# Designing a minibinder against a bacterial sugar isomerase

A phenylalanine on a surface loop marks this site on the target, a bacterial sugar isomerase. A 93-residue minibinder lays its second and third helices against that ring and the neighboring loops and strands. Nothing here has been measured: both structures and binding effects are computed predictions.

Target sequence: MYKVIKPWGHELWLNGNHPCYALKQIFIKAGTKTSLQYHNFKQETNVLFEGTALLHYKLNPDVKNDLVISNDITTVQIEPISSVDILPSTLHRLEAISDITLYETSTPHLNDVVRVSDDSNRPDGRIEKEHLS

Starting binder: QEFESFDEAIDYAREEIRALAAAGDLDGMRALNDSLLQAIYLGIPRSDESEEEKERHMRRYDRLLREFSRQYRAVRRAAAARSGNRGRIRRSN

Predicted starting complex, target first:
Amino acid sequence: MYKVIKPWGHELWLNGNHPCYALKQIFIKAGTKTSLQYHNFKQETNVLFEGTALLHYKLNPDVKNDLVISNDITTVQIEPISSVDILPSTLHRLEAISDITLYETSTPHLNDVVRVSDDSNRPDGRIEKEHLS
Amino acid sequence: QEFESFDEAIDYAREEIRALAAAGDLDGMRALNDSLLQAIYLGIPRSDESEEEKERHMRRYDRLLREFSRQYRAVRRAAAARSGNRGRIRRSN
């Protein structure tokens, strides 16, 4: 099990870097949000297990100069227990209304996160040594 | 095949991205992502370098991935004009 620290919370990579699929538990602090991002290859299902979130997304975004016009982004509130499929090229961002716990299963494309137009300038991948508890 | 530094690996990957994109080689680009790009991404946080150096390498990796994505999308759009497939979101509840 591998822990990845983020500005908004953390990820636990529950099956490491398994060659066929990835399984993660993701914690997001209330009042924070993930990067606005899309994937070239990764497709994923996110299961909101606990808490309330806003999902911001846009199908088939026009990404030029790493900028997306925010007024074209759709926002939906999601409640537990629910799931959302995110296919490649879909622009998405989660915003935690309360502390949230979600599980992500995906193809094994762990590196495949392209960030666009957000105020998070921090690189992903600041990693504390894994702690098994 | 082996690199002496993450900077060297990233420079090599950038040249490979440009060559594969110029050739329109979508399968080659996917293979490069799944091999070298993923190895760089997973390797940086596991290295013995300082946290400052890890953050610097990750910023360079992020720029590399953005270049990869721009070129991959351009090649894919040219190839996919006949198929029409697009990304989407589904909810179940």

Each candidate is built on, and compared with, the best design so far, called the template. Substitutions are always in the binder.

## 1. Leu37Phe

Leu37, in helix 2, only grazes target Asn111. It seems that Leu37Phe, placed in the template, is highly unfavorable to predicted binding. No reliable pose emerges, perhaps because the larger ring does not fit, and leucine stays.

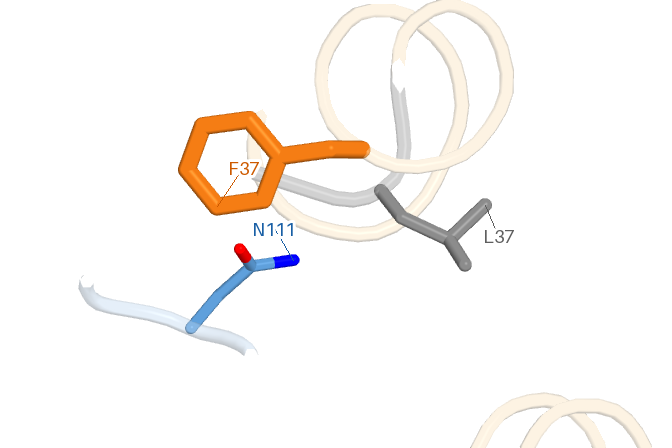
Leu37Phe near target Asn111, with the old side chain gray, the new one orange and target residues blue. The close-ups each come from a single predicted structure, whose polar contacts are dashed; the discussion ignores those that don't recur across predictions.

## 2. Leu42Arg/Arg77Ser/Arg90Glu

Leu42 in helix 2 rests on target Trp13, Arg77 in helix 3 has no lasting target contact, and the loop residue Arg90 brushes target Asp85. Together these substitutions greatly weaken modelled binding and are dropped. The complex becomes uncertain. Replacing a hydrophobic partner of Trp13 with a charged one may be costly, but no substitution is tested alone.

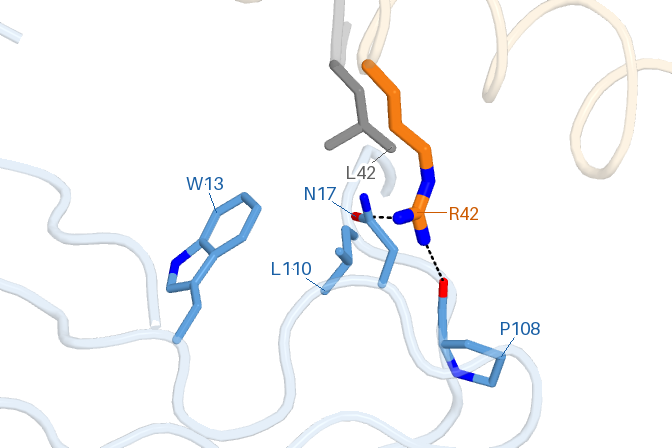
Leu42Arg with target Trp13, Asn17, Pro108 and Leu110.

## 3. Ser92His

Ser92, in the C-terminal loop, lightly touches target Ser83. The Ser92His variant is expected to keep roughly the template's affinity. Histidine finds no consistent partner, suggesting that this position contributes little. The template is unchanged.

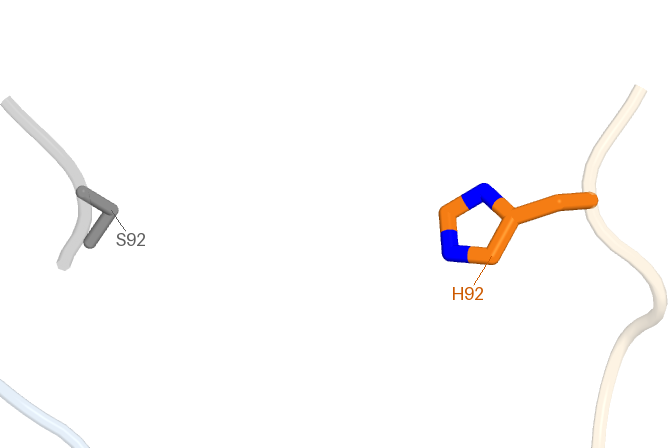
Ser92His, with the old binder overlaid on the new pose and no target residue close enough to show.

## 4. Tyr61Val

Tyr61, in helix 3, hydrogen-bonds to both the backbone and side chain of target Asn111. With Tyr61Val, predicted binding drops sharply. The binder has no dependable placement, probably because valine lacks both the reach and the hydroxyl for those bonds. Tyrosine is retained.

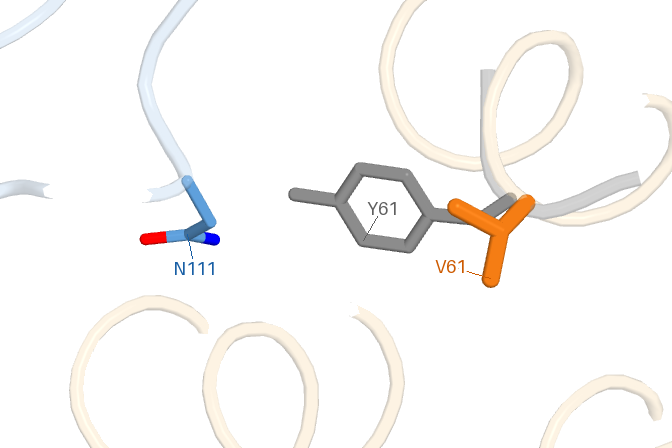
Tyr61Val beside target Asn111.

## 5. Arg73Lys

Arg73, in helix 3, lies against target Tyr38. Arg73Lys appears inconsequential for predicted binding. The pose shifts and lysine hydrogen-bonds to the same tyrosine, so one long, positive side chain can apparently stand in for another. The template keeps arginine.

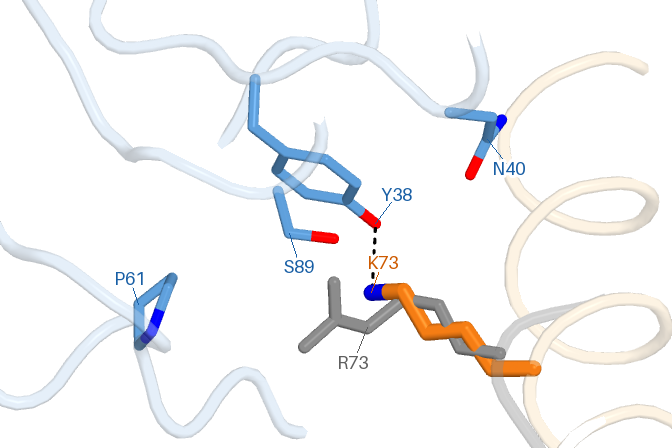
Arg73Lys among target Tyr38, Asn40, Pro61 and Ser89.

## 6. Gln38Ser

Gln38, in helix 2, hydrogen-bonds to the backbone of target Leu110 and leans on target Asn111. Gln38Ser strengthens modelled binding and becomes the template. Serine gives up that hydrogen bond and only skims Asn111, so the contacts do not explain the gain.

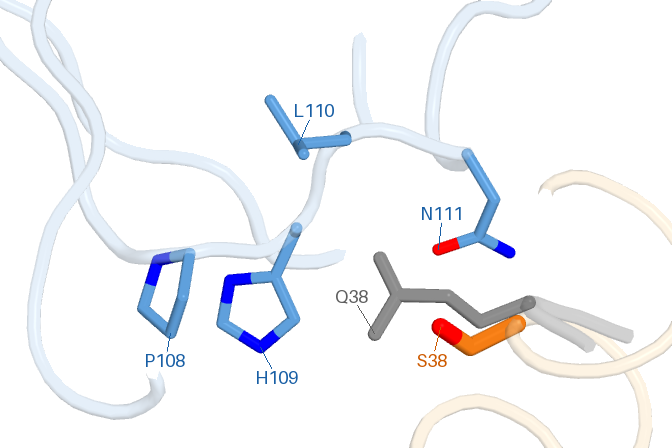
Gln38Ser beside the target loop from Pro108 to Asn111.

## 7. Ser38Lys

The template's Ser38 makes just that glancing contact with target Asn111. The Ser38Lys variant is predicted to gain affinity and is carried forward. In a shifted pose, lysine lies along target Leu110 and Asn111 and hydrogen-bonds to target Asn17 and the Pro108 backbone. Its long carbon chain likely covers the loop while bringing the amino group to acceptors that serine cannot reach.

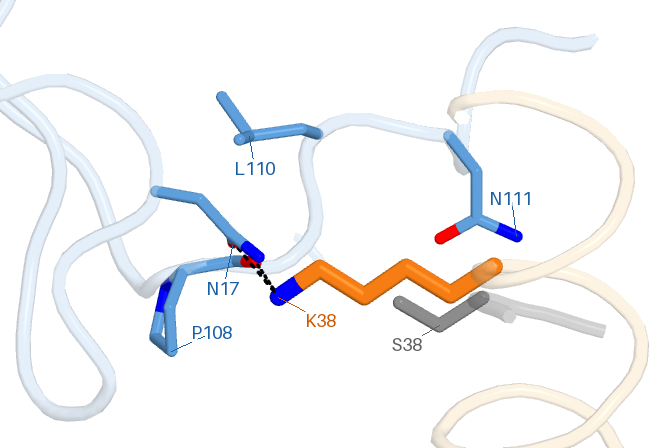
Ser38Lys with target Asn17, Pro108, Leu110 and Asn111.

## 8. Tyr41Ile

Binder Tyr41, in helix 2, nestles against target Trp13, Leu110 and Asn111. Predicted binding falls steeply with Tyr41Ile, which is not kept. No convincing complex forms. Isoleucine is hydrophobic, but probably too short to span the surface that the flat ring covers.

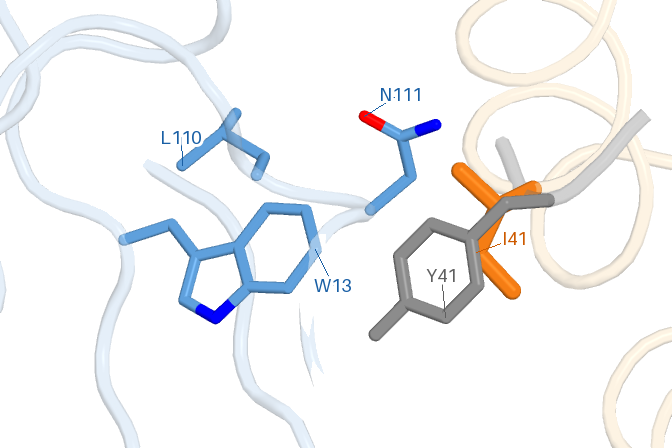
Tyr41Ile facing target Trp13, Leu110 and Asn111.

## 9. Leu65Asn/Ser69Leu/Arg73Val

All three positions are in helix 3. Leu65 covers target Asp112, Val113 and Val114. Ser69 touches that last valine and hydrogen-bonds to target Tyr38 and Asn40, and in this template Arg73 also bonds to Tyr38. The combination seems very unfavorable to modelled binding and is set aside.

The pose is unresolved. A polar group replaces leucine over the valines, while nonpolar groups replace the hydrogen-bonding side chains. Either mismatch could contribute, and their effects cannot be separated.

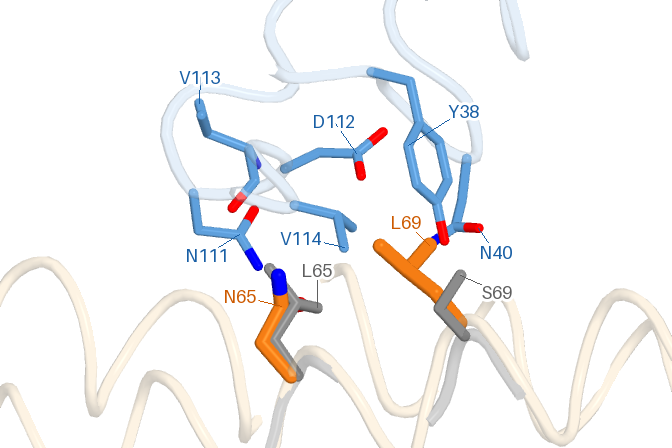
Ser69Leu and Leu65Asn, overlaid on the earlier design's pose, near target Tyr38, Asn40 and Asn111 through Val114.

## 10. Phe68Gln

Phe68, in helix 3, meets the ring of target Phe41. Phe68Gln substantially weakens predicted binding and leaves no trustworthy pose. A flexible amide is probably a poor replacement for an aromatic face here, and phenylalanine remains.

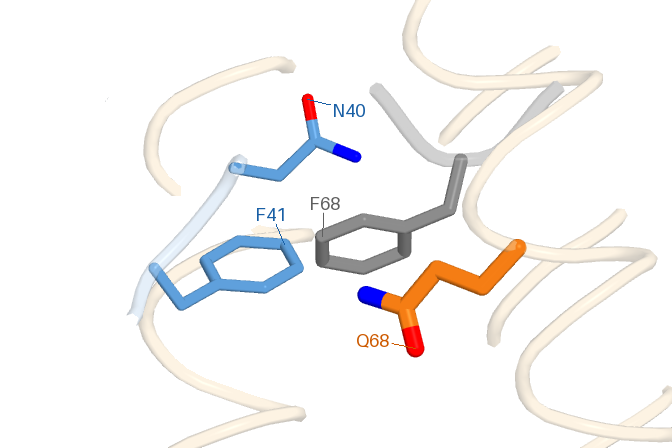
Phe68Gln next to target Asn40 and Phe41.

## 11. Phe68Asn

The template's Phe68 still sits against target Phe41. The Phe68Asn variant is expected to lose much of its affinity and is discarded. Again the binder cannot be placed with confidence. Amides of both lengths fare badly, which points to a need for a large nonpolar surface.

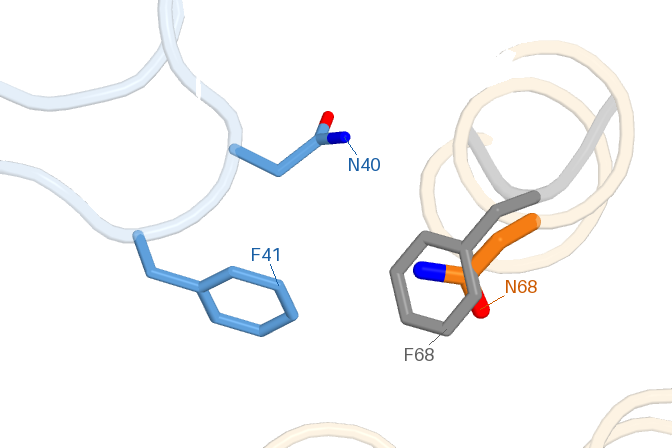
Phe68Asn next to target Asn40 and Phe41.

## 12. Arg30Gln/Asp34Glu/Leu37Val

In helix 2, Arg30 lies against target Phe41, while Asp34 and Leu37 have marginal contact with target His109 and Asn111, respectively. With these substitutions, computed binding goes down a long way, so the template stands.

The pose shifts, yet Gln30 still meets Phe41, Val37 still grazes Asn111, and Glu34 gains packing and a hydrogen bond with His109. These contacts do not account for the loss, and they show that an added hydrogen bond need not improve a design.

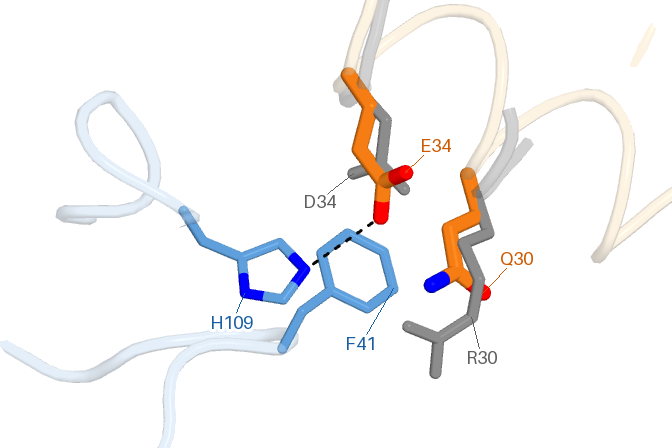
Arg30Gln and Asp34Glu with target Phe41 and His109.

## 13. Lys38Gly

Lys38 bonds to target Asn17 and the Pro108 backbone while lying along Leu110 and Asn111. Lys38Gly appears strongly unfavorable to predicted binding, and lysine stays. Only a faint touch on Asn111 remains. Serine had equally little contact yet improved on glutamine, so glycine's tendency to destabilize helices may add to the cost of losing lysine.

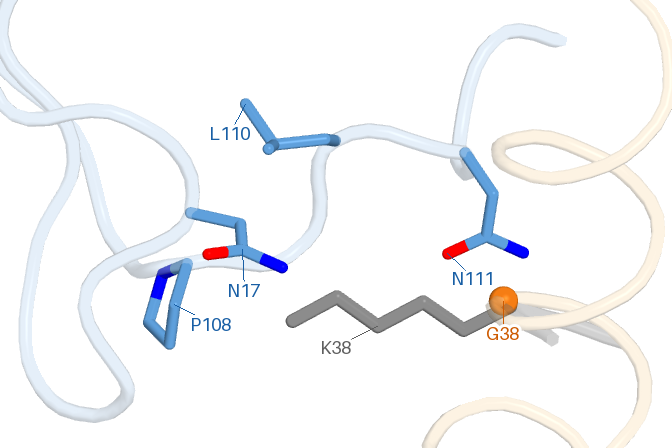
Lys38Gly with target Asn17, Pro108, Leu110 and Asn111.

## 14. Ser69Lys

Ser69 hydrogen-bonds to target Tyr38 and Asn40, next to Val114. Ser69Lys greatly weakens modelled binding and is not adopted. No credible pose is found. The site probably has room only for a small polar group, which would also fit the result of the candidate containing Ser69Leu.

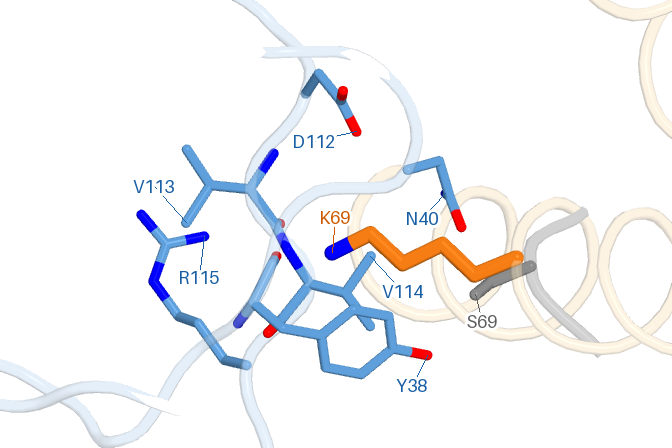
Ser69Lys, overlaid on the earlier design's pose, near target Tyr38, Asn40 and Asp112 through Arg115.

## 15. Glu51Gln/Arg66Lys/Tyr72Trp

In helix 3, Glu51 has no persistent target contact, Arg66 forms a salt bridge with target Asp66, and Tyr72 rests on target Phe41. This variant is predicted to gain affinity and becomes the template.

Gln51 stays clear of the target, and Lys66 touches Asp66 without the salt bridge. Trp72 contacts target Asn40 as well as Phe41, and binder Arg73 now reaches target Val63. The broader ring at position 72 is a plausible source of the gain, but no variant isolates it.

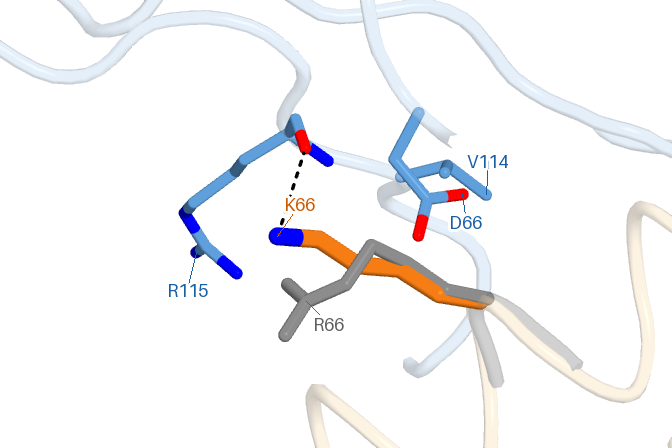
Arg66Lys near target Asp66, Val114 and Arg115.

## 16. Lys38Ser/Tyr41Ile/Pro45Ile

In helix 2, Lys38 engages target Asn17, Pro108, Leu110 and Asn111. Binder Tyr41 shares the last two and also meets target Trp13, while Pro45 brushes target Tyr2. Predicted binding drops heavily with this set, which is left behind. No well-defined complex remains. Tyr41Ile alone did as much to an earlier template and may suffice here, so little can be learned about Pro45Ile.

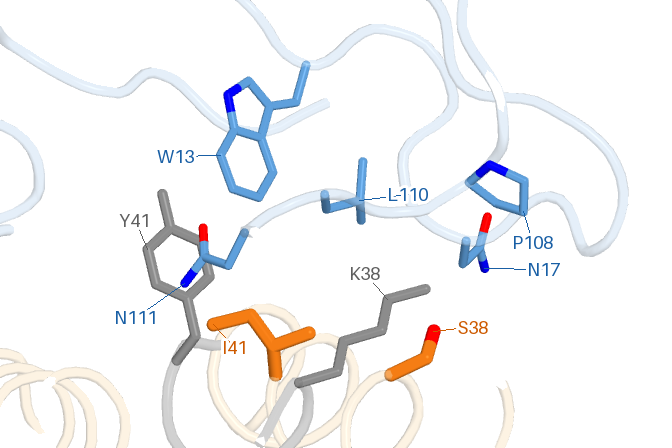
Lys38Ser and Tyr41Ile with target Trp13, Asn17, Pro108, Leu110 and Asn111.

## 17. Arg73Met

Arg73 now lies against target Val63. Arg73Met seems highly unfavorable to computed binding and is not kept. The pose becomes unreliable, although methionine might be expected to suit a valine. Since lysine was tolerated earlier, the position may need a positive or hydrogen-bonding tip as well as length.

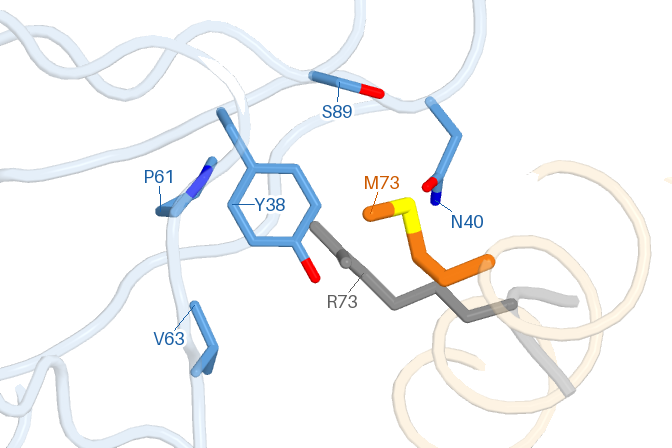
Arg73Met among target Tyr38, Asn40, Pro61, Val63 and Ser89.

## What the target wants

The best design is candidate 15, which differs from the start by Gln38Lys/Glu51Gln/Arg66Lys/Tyr72Trp. Its interface is modelled with confidence, and its predicted binding is far better than that of the starting binder.

Final binder: QEFESFDEAIDYAREEIRALAAAGDLDGMRALNDSLLKAIYLGIPRSDESQEEKERHMRRYDRLLKEFSRQWRAVRRAAAARSGNRGRIRRSN

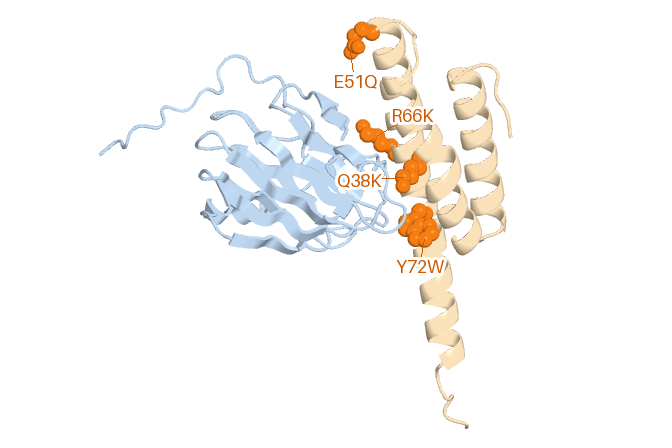
The final complex, with the target pale blue, the binder pale orange and side chains that differ from the start as orange spheres.

The predictions favor aromatic rings against the target's aromatic residues: binder Tyr41 at Trp13, and binder Phe68 at Phe41. Trp72 also suits Phe41, though it was tested only in combination. Around target Asn111, they favor long side chains that can hydrogen-bond, with Tyr61 bonding to the asparagine and Lys38 reaching along the loop to Pro108 and Asn17. Position 69 appears to need a small polar residue for target Tyr38 and Asn40, and position 73 a long, positive one.

Binder Leu42 and Leu65 provide hydrophobic cover for target Trp13 and for Val113 and Val114, respectively, and are best kept, although they were changed only alongside other residues. The final model also retains untested polar contacts, with binder Asn33, Asp62 and Arg70 meeting target Asn111, Arg115 and Asp66 in that order.

The predictions argue against removing the rings at binder positions 41, 61 and 68, adding bulk at 37 or 69, placing glycine at 38, or making 73 nonpolar.